Changing a nanobody against a cytochrome b5 heme-binding domain-containing protein

The target, a cytochrome b5 heme-binding domain-containing protein from placental mammals: MLHMGRAVELILDQEEDQPIYMAVKGVVFDVTSGKEFYGRGAPYNALTGKDSTRGVAKMSLDPADLTHDTTGLTAEELESLDDVFTKVYKAKYPIVGYTARRILNEDGSPNLDFKPEDQPHFDIKDEF

The starting nanobody: QVQLQESGGGLVQPGGSLRLSCAASGFTLSTKYMSWVRQAPGEGREWVSDIISGDGATFYADSVKGRFTIARDNVKNTLYLLMDSLKSDDTAVYYCARVEYFDPDHDERFKHWGQGTQVTVSS

Structure prediction before any mutation:
């Protein structure tokens, strides 16, 4: 069965008791189980509510790095991004969707190269 | 090669103060996120405090907030943990560690550890 991804709009959310979302490589993760580090006032909160691919790759919370844009990253940073994406985010946090940038082209047409990520260790509900 | 060496631990009475030091070599401390983590006898490791790279914003576990201060000296390439108002619950081996991933699981995000320094708080 082909699972089509869905776009998830990321909104900075400071409310308690709400799910905490962040995107890495255009994949939206529910990081609520890590709220000691991702919650309001916690060390990694700045990564949440947005696609923070660049910040994850650089191990950076600089406001300029809180973006999806990987332009100018070194080979080492790109390798680190892929490593942490697999070993931390995909391994520990359920996927709840994908950013529009990952599933659509810039003109709004479907991105035909889109491939859903596998998470055999999580029970991800289908919404089809 | 990356090395971290903690010092400054000891025996102190409740309400007392200590300053822990972590000398870093093989890397520039200010370019990395650094952490203090502690382990009490028979327990898992507990995160204590982080200082981020660059501007050096600091974060603390609720159990130490208001009593502990993390700091770094970029000239000496040394990380500090200033501990005030110590309680018996603060008794542990304290480690400094370099944060390698944005990962709440302390075992997975730390690849480089110091040897630890013992803090004992007892009357």
């Amino acid at each position: 069965m082909l699972h089509m991804g869905r776009a998830v709009e990321l909104i900075l959310d400071q409310e308690e008791d709400q799910p905490i979302y962040m995107a890495v490589k255009g994949v939206v993760f529910d990081v609520t189980s890590g709220k000691e580090f991702y919650g309001r006032g916690a060390p990694y909160n700045a990564l949440t509510g947005k696609d923070s691919t660049r910040g994850v790759a650089k191990m950076s919370l600089d406001p300029a790095d809180l973006t999806h844009d990987t332009t100018g990253l070194t080979a080492e940073e790109l390798e680190s991004l892929d490593d942490v994406f697999t070993k931390v985010y995909k391994a520990k946090y359920p996927i709840v969707g994908y950013t529009a940038r990952r599933i659509l082209n810039e003109d709004g047409s479907p991105n035909l190269d889109f491939k859903p990520e596998d998470q055999p260790h999580f029970d991800i509900k289908d919404e089809f | 090669q990356v090395q971290l060496q903690e010092s400054g631990g000891g025996l102190v009475q409740p309400g007392g103060s200590l300053r822990l030091s972590c000398a870093a070599s093989g890397f520039t401390l200010s370019t990395k996120y650094m952490s203090w983590v502690r382990q009490a006898p028979g327990e898992g490791r507990e995160w204590v405090s982080d200082i981020i790279s660059g501007d050096g914003a600091t974060f603390y576990a609720d159990s130490v907030k208001g009593r502990f201060t993390i700091a770094r000296d970029n000239v000496k390439n040394t990380l500090y943990l200033l501990m005030d108002s110590l309680k018996s619950d603060d008794t542990a081996v304290y480690y400094c560690a370099r944060v390698e991933y944005f990962d709440p699981d302390h075992d997975e995000r730390f690849k480089h550890w110091g040897q630890g320094t013992q803090v004992t708080v007892s009357s």

The target site has a hydrophobic patch formed by Y44, L47, V56, M59 and L61. Target residues F37, P43, V84 and V88 offer further nonpolar surface, while D83 and K92 supply charges. Numbering is sequential along each chain, not by an antibody scheme. Every change is made in the binder, starting from the best design so far, called the working design. All structures and outcomes here are computed predictions about the interface, not measurements.

1. Q: What happens with D to I at position 103 and R to I at position 109? A: Predicted binding is reduced. In the binder's CDR3, D103 forms a salt bridge with target K92, and R109 rests on target F37 and hydrogen-bonds to Y44. Isoleucine side chains can make neither polar link, which may explain the loss, though the variant cannot be placed reliably.

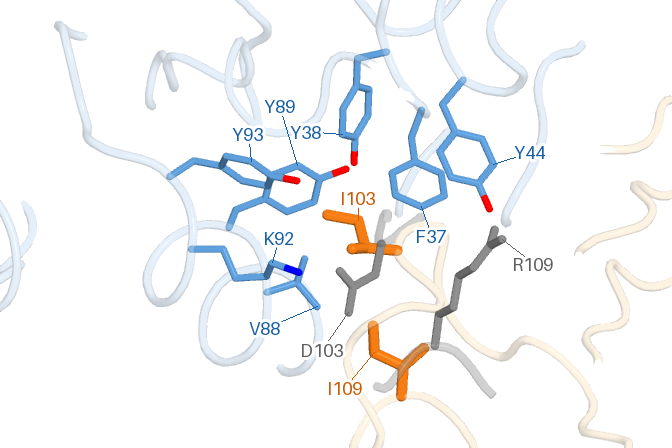
D to I at 103 and R to I at 109, with old side chains gray, new ones orange, and target residues, including F37, Y44 and K92, blue. Each close-up shows one of several predicted models, with close polar atoms joined by dashes; the discussion ignores those that don't recur across predictions.

2. Q: How about I to S at position 52 and Y to R at position 101? A: The pair is favored by the calculation and enters the working design. Binder R101 keeps the tyrosine's packing against target V84 and V88 but turns its hydrogen bond with D83 into a salt bridge. Binder position 52 gives up a faint contact with target L61. Charge pairing is a plausible cause, although neither change is isolated and neighboring contacts also shift.

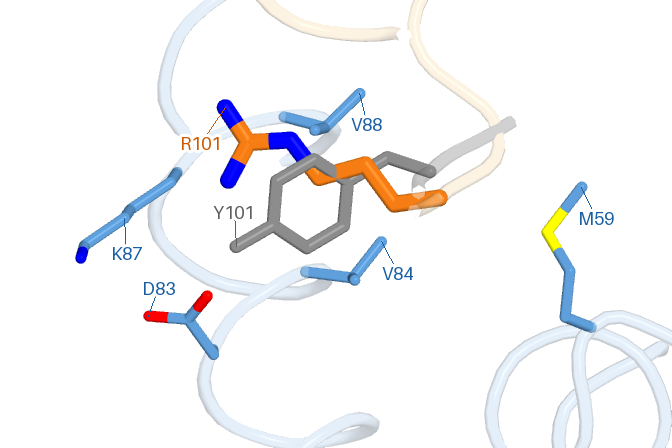
Y to R at 101, beside target D83, V84 and V88.

3. Q: What follows from S to I at position 52, E to D at position 100 and R to Y at position 101? A: The combination is predicted to be damaging. It undoes the previous changes, removing the charge facing target D83, and shortens binder E100, which only grazes target M59. The modelled complex is too uncertain to show new contacts.

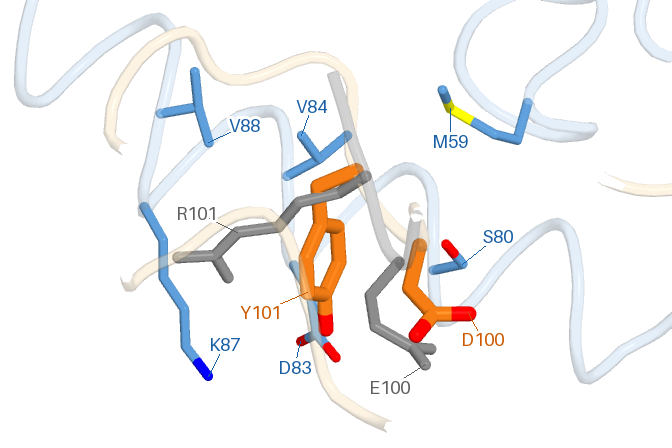
R to Y at 101 and E to D at 100, with target M59, D83 and V84.

4. Q: What about S to V at position 52, A to R at position 57 and P to T at position 104? A: Predicted binding is improved, and all three are carried forward. In the binder's CDR2, the long R57 hydrogen-bonds to the backbone of target L61, and V52 brushes the same residue; their predecessors had no consistent contact. Binder T104 keeps proline's contact with target F37 but not with K92. The added hold on L61 may contribute.

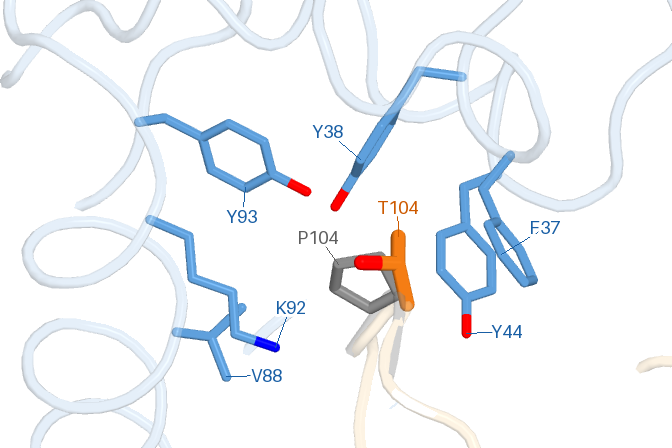
P to T at 104, near target F37, Y38 and K92.

5. Q: How does the design fare with D to Y at position 50, F to Q at position 102 and R to L at position 109? A: It is strongly disfavored by the calculation, with no dependable binding arrangement. Binder F102 had nestled against target Y44, L47, V56, M59 and L61, a surface that probably suits polar glutamine poorly. The binder also loses the R109 side chain that bonds to target Y44, and gains bulk where D50 skimmed target P43, so the blame cannot be divided.

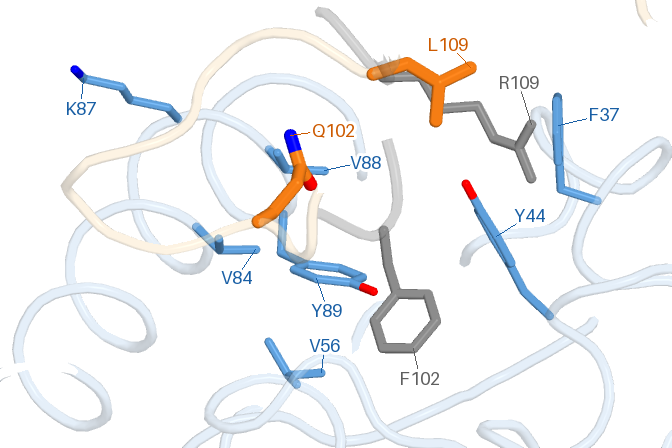
F to Q at 102 and R to L at 109, overlaid on the earlier design's pose, with target F37, Y44 and V56.

6. Q: What comes of Y to W at position 33 and T to I at position 104? A: These are predicted to be tolerated, with binding about unchanged, and are not kept. Binder W33 retains tyrosine's contacts with target M59 and L61 and extends to P43 and Y44. Binder I104 lies against target F37, as threonine does. The extra contact brings no clear benefit.

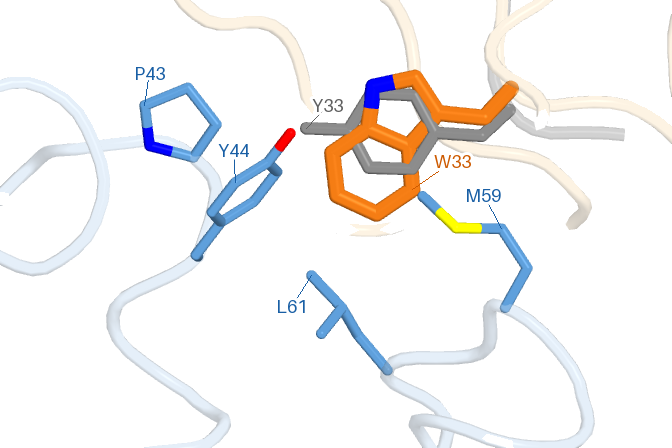
Y to W at 33, among target P43, Y44, M59 and L61.

7. Q: What does H to Q at position 106 do? A: It is predicted to be advantageous and joins the working design. Histidine has no lasting target contact, and glutamine only grazes target F37. Elsewhere, binder W47 gains packing against F37, while binder R109 loses packing against target Y44. These small shifts do not clearly explain the gain.

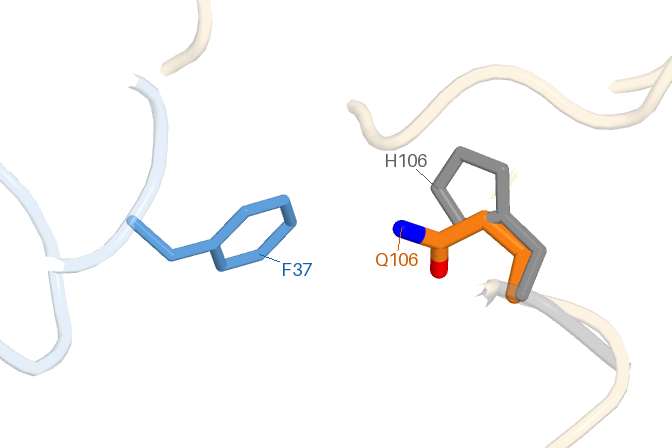
H to Q at 106, with target F37.

8. Q: And F to M at position 59, R to F at position 101 and R to F at position 109? A: Predicted binding is greatly reduced, and the binder's placement becomes uncertain. Binder F59 had covered the target loop of G41, A42 and P43, while the arginines bonded to target D83 and Y44. Losing that flat ring, those polar links, or both could be responsible.

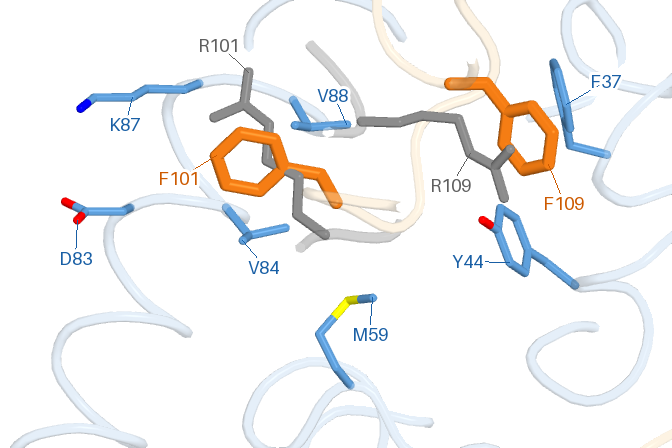
R to F at both 101 and 109, with target F37, Y44 and D83.

9. Q: What is the effect of Y to L at position 33? A: This single change is predicted to be highly damaging. Tyrosine lies against target M59 and L61, whereas leucine meets Y44 instead. Binder R57 also loses its bond to target L61, and binder V99 its contact with target M59. Since tryptophan was tolerated, an aromatic ring here seems to support this side of the interface.

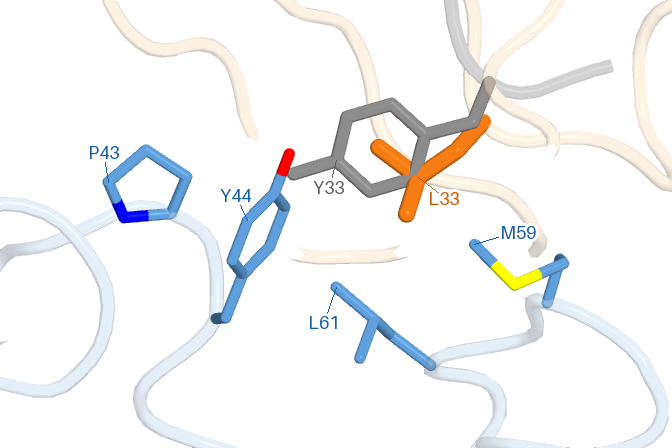
Y to L at 33, with target Y44, M59 and L61.

10. Q: How about R to M at position 101 and R to M at position 109? A: The calculation strongly disfavors the pair and finds no trustworthy complex. Methionine is long and flexible like arginine, but cannot replace the salt bridge to target D83 or the hydrogen bond to target Y44. Length alone appears insufficient at one or both positions.

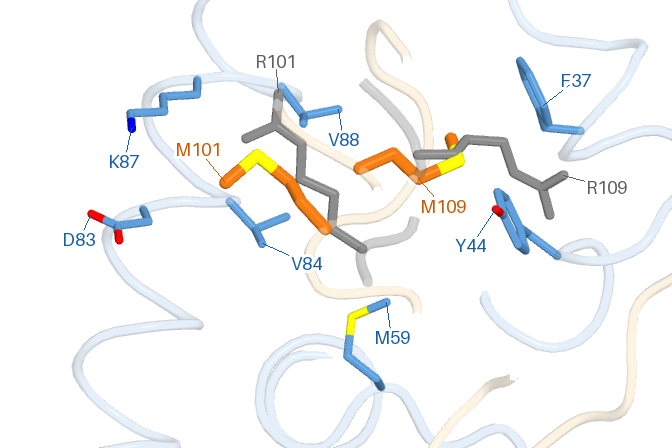
R to M at both 101 and 109, near target F37, Y44 and D83.

11. Q: What happens with Y to I at position 33 and V to L at position 99? A: Predicted binding is reduced. Binder I33 keeps contact with target L61 but loses M59, which binder L99 touches just as valine does. This fits a preference for an aromatic residue at 33, though the larger side chain at 99 may also matter.

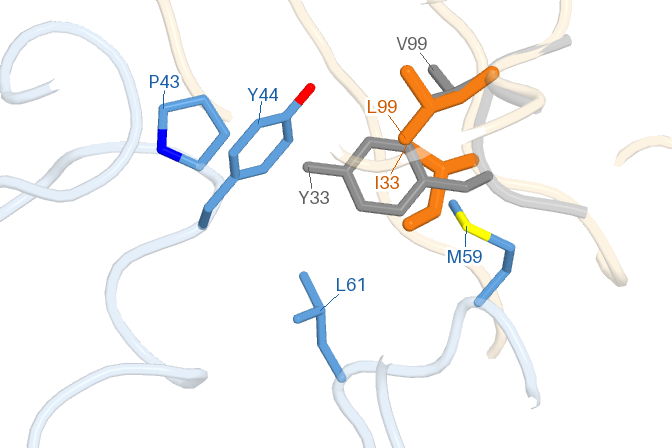
Y to I at 33 and V to L at 99, beside target M59 and L61.

12. Q: What results from D to L at position 50, V to M at position 52 and F to Q at position 102? A: Together they are predicted to be very damaging. Binder Q102 finds hydrogen bonds to target Y44 and V56 but lacks phenylalanine's packing with L47, M59 and L61. Binder M52 gains packing against target P43 and L61, L50 makes only a glancing contact, and binder Y33 and R57 lose interactions with L61. New polar bonds seem a poor exchange for covering the hydrophobic patch, though that change is not isolated.

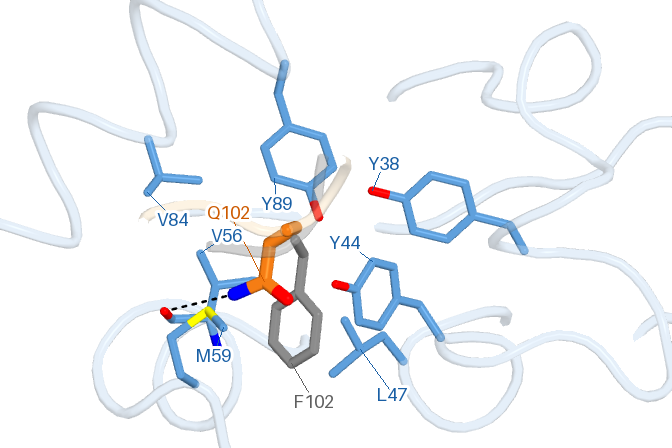
F to Q at 102, among target Y44, L47, V56 and M59.

13. Q: What about R to V at position 57 and D to L at position 103? A: Predicted binding is sharply reduced. Binder V57 no longer reaches the backbone of target L61. Binder L103 adds contact with target V84 but forfeits the salt bridge to K92. The lost polar links may outweigh both this packing and a new hydrogen bond from binder T104 to K92.

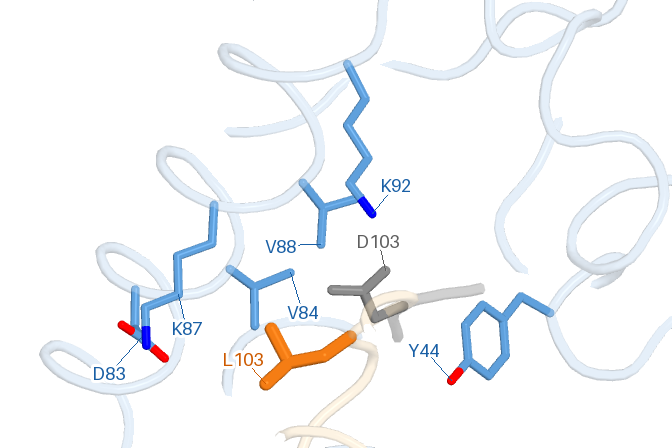
D to L at 103, with target V84, V88 and K92.

14. Q: How do R to K at position 101 and D to S at position 103 fare? A: They are favored by the calculation and are kept. Binder K101 preserves the salt bridge to target D83 and packing with V84, though not V88. Binder S103 hydrogen-bonds to target K92 in place of aspartate's salt bridge, and binder E108 now pairs with that lysine. Binder R109 also regains packing against target Y44. This rearranged network may explain the gain, which belongs to the pair.

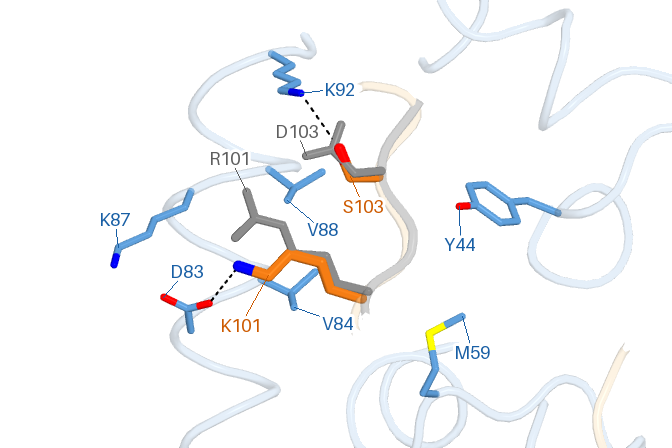
R to K at 101 and D to S at 103, with target Y44, D83 and K92.

15. Q: What follows from F to I at position 102 and R to D at position 109? A: The design is heavily disfavored by the calculation, and its position on the target is unresolved. Isoleucine may cover the hydrophobic patch less fully than phenylalanine. Short, negative aspartate is also unlikely to reproduce arginine's contacts with target F37 and Y44.

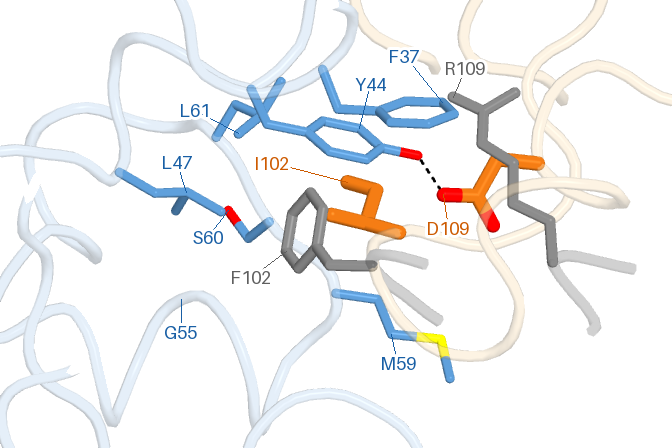
F to I at 102 and R to D at 109, with target F37, Y44, L47 and M59.

The best overall is design 14, with predicted binding much improved over the start: QVQLQESGGGLVQPGGSLRLSCAASGFTLSTKYMSWVRQAPGEGREWVSDIVSGDGRTFYADSVKGRFTIARDNVKNTLYLLMDSLKSDDTAVYYCARVEKFSTDQDERFKHWGQGTQVTVSS

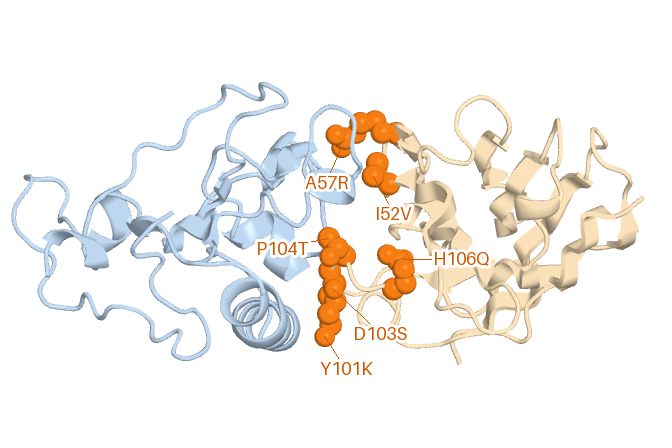
The whole final complex, with the target pale blue, the binder pale orange, and side chains that differ from the start as orange spheres.

The predictions favor a binder with an aromatic center: F102 on the target's hydrophobic patch, and tyrosine or tryptophan at 33 against target M59 and L61. Binder W47, F59 and T104 extend the packing over target F37 and the G41 to P43 loop, while binder V52 and V99 meet target L61 and M59.

Around that center, they favor a positive side chain at 101 for target D83, a small polar one at 103 alongside E108 for target K92, and arginines at 57 and 109 for the target's L61 backbone and Y44. Glutamine is preferred to histidine at 106, for unclear reasons. They argue against aliphatic residues at 33, removing the ring at 102, and replacing the polar partners with hydrophobic side chains. Only positions 33 and 106 are changed alone, so the other preferences are inferred from combined changes and modelled contacts.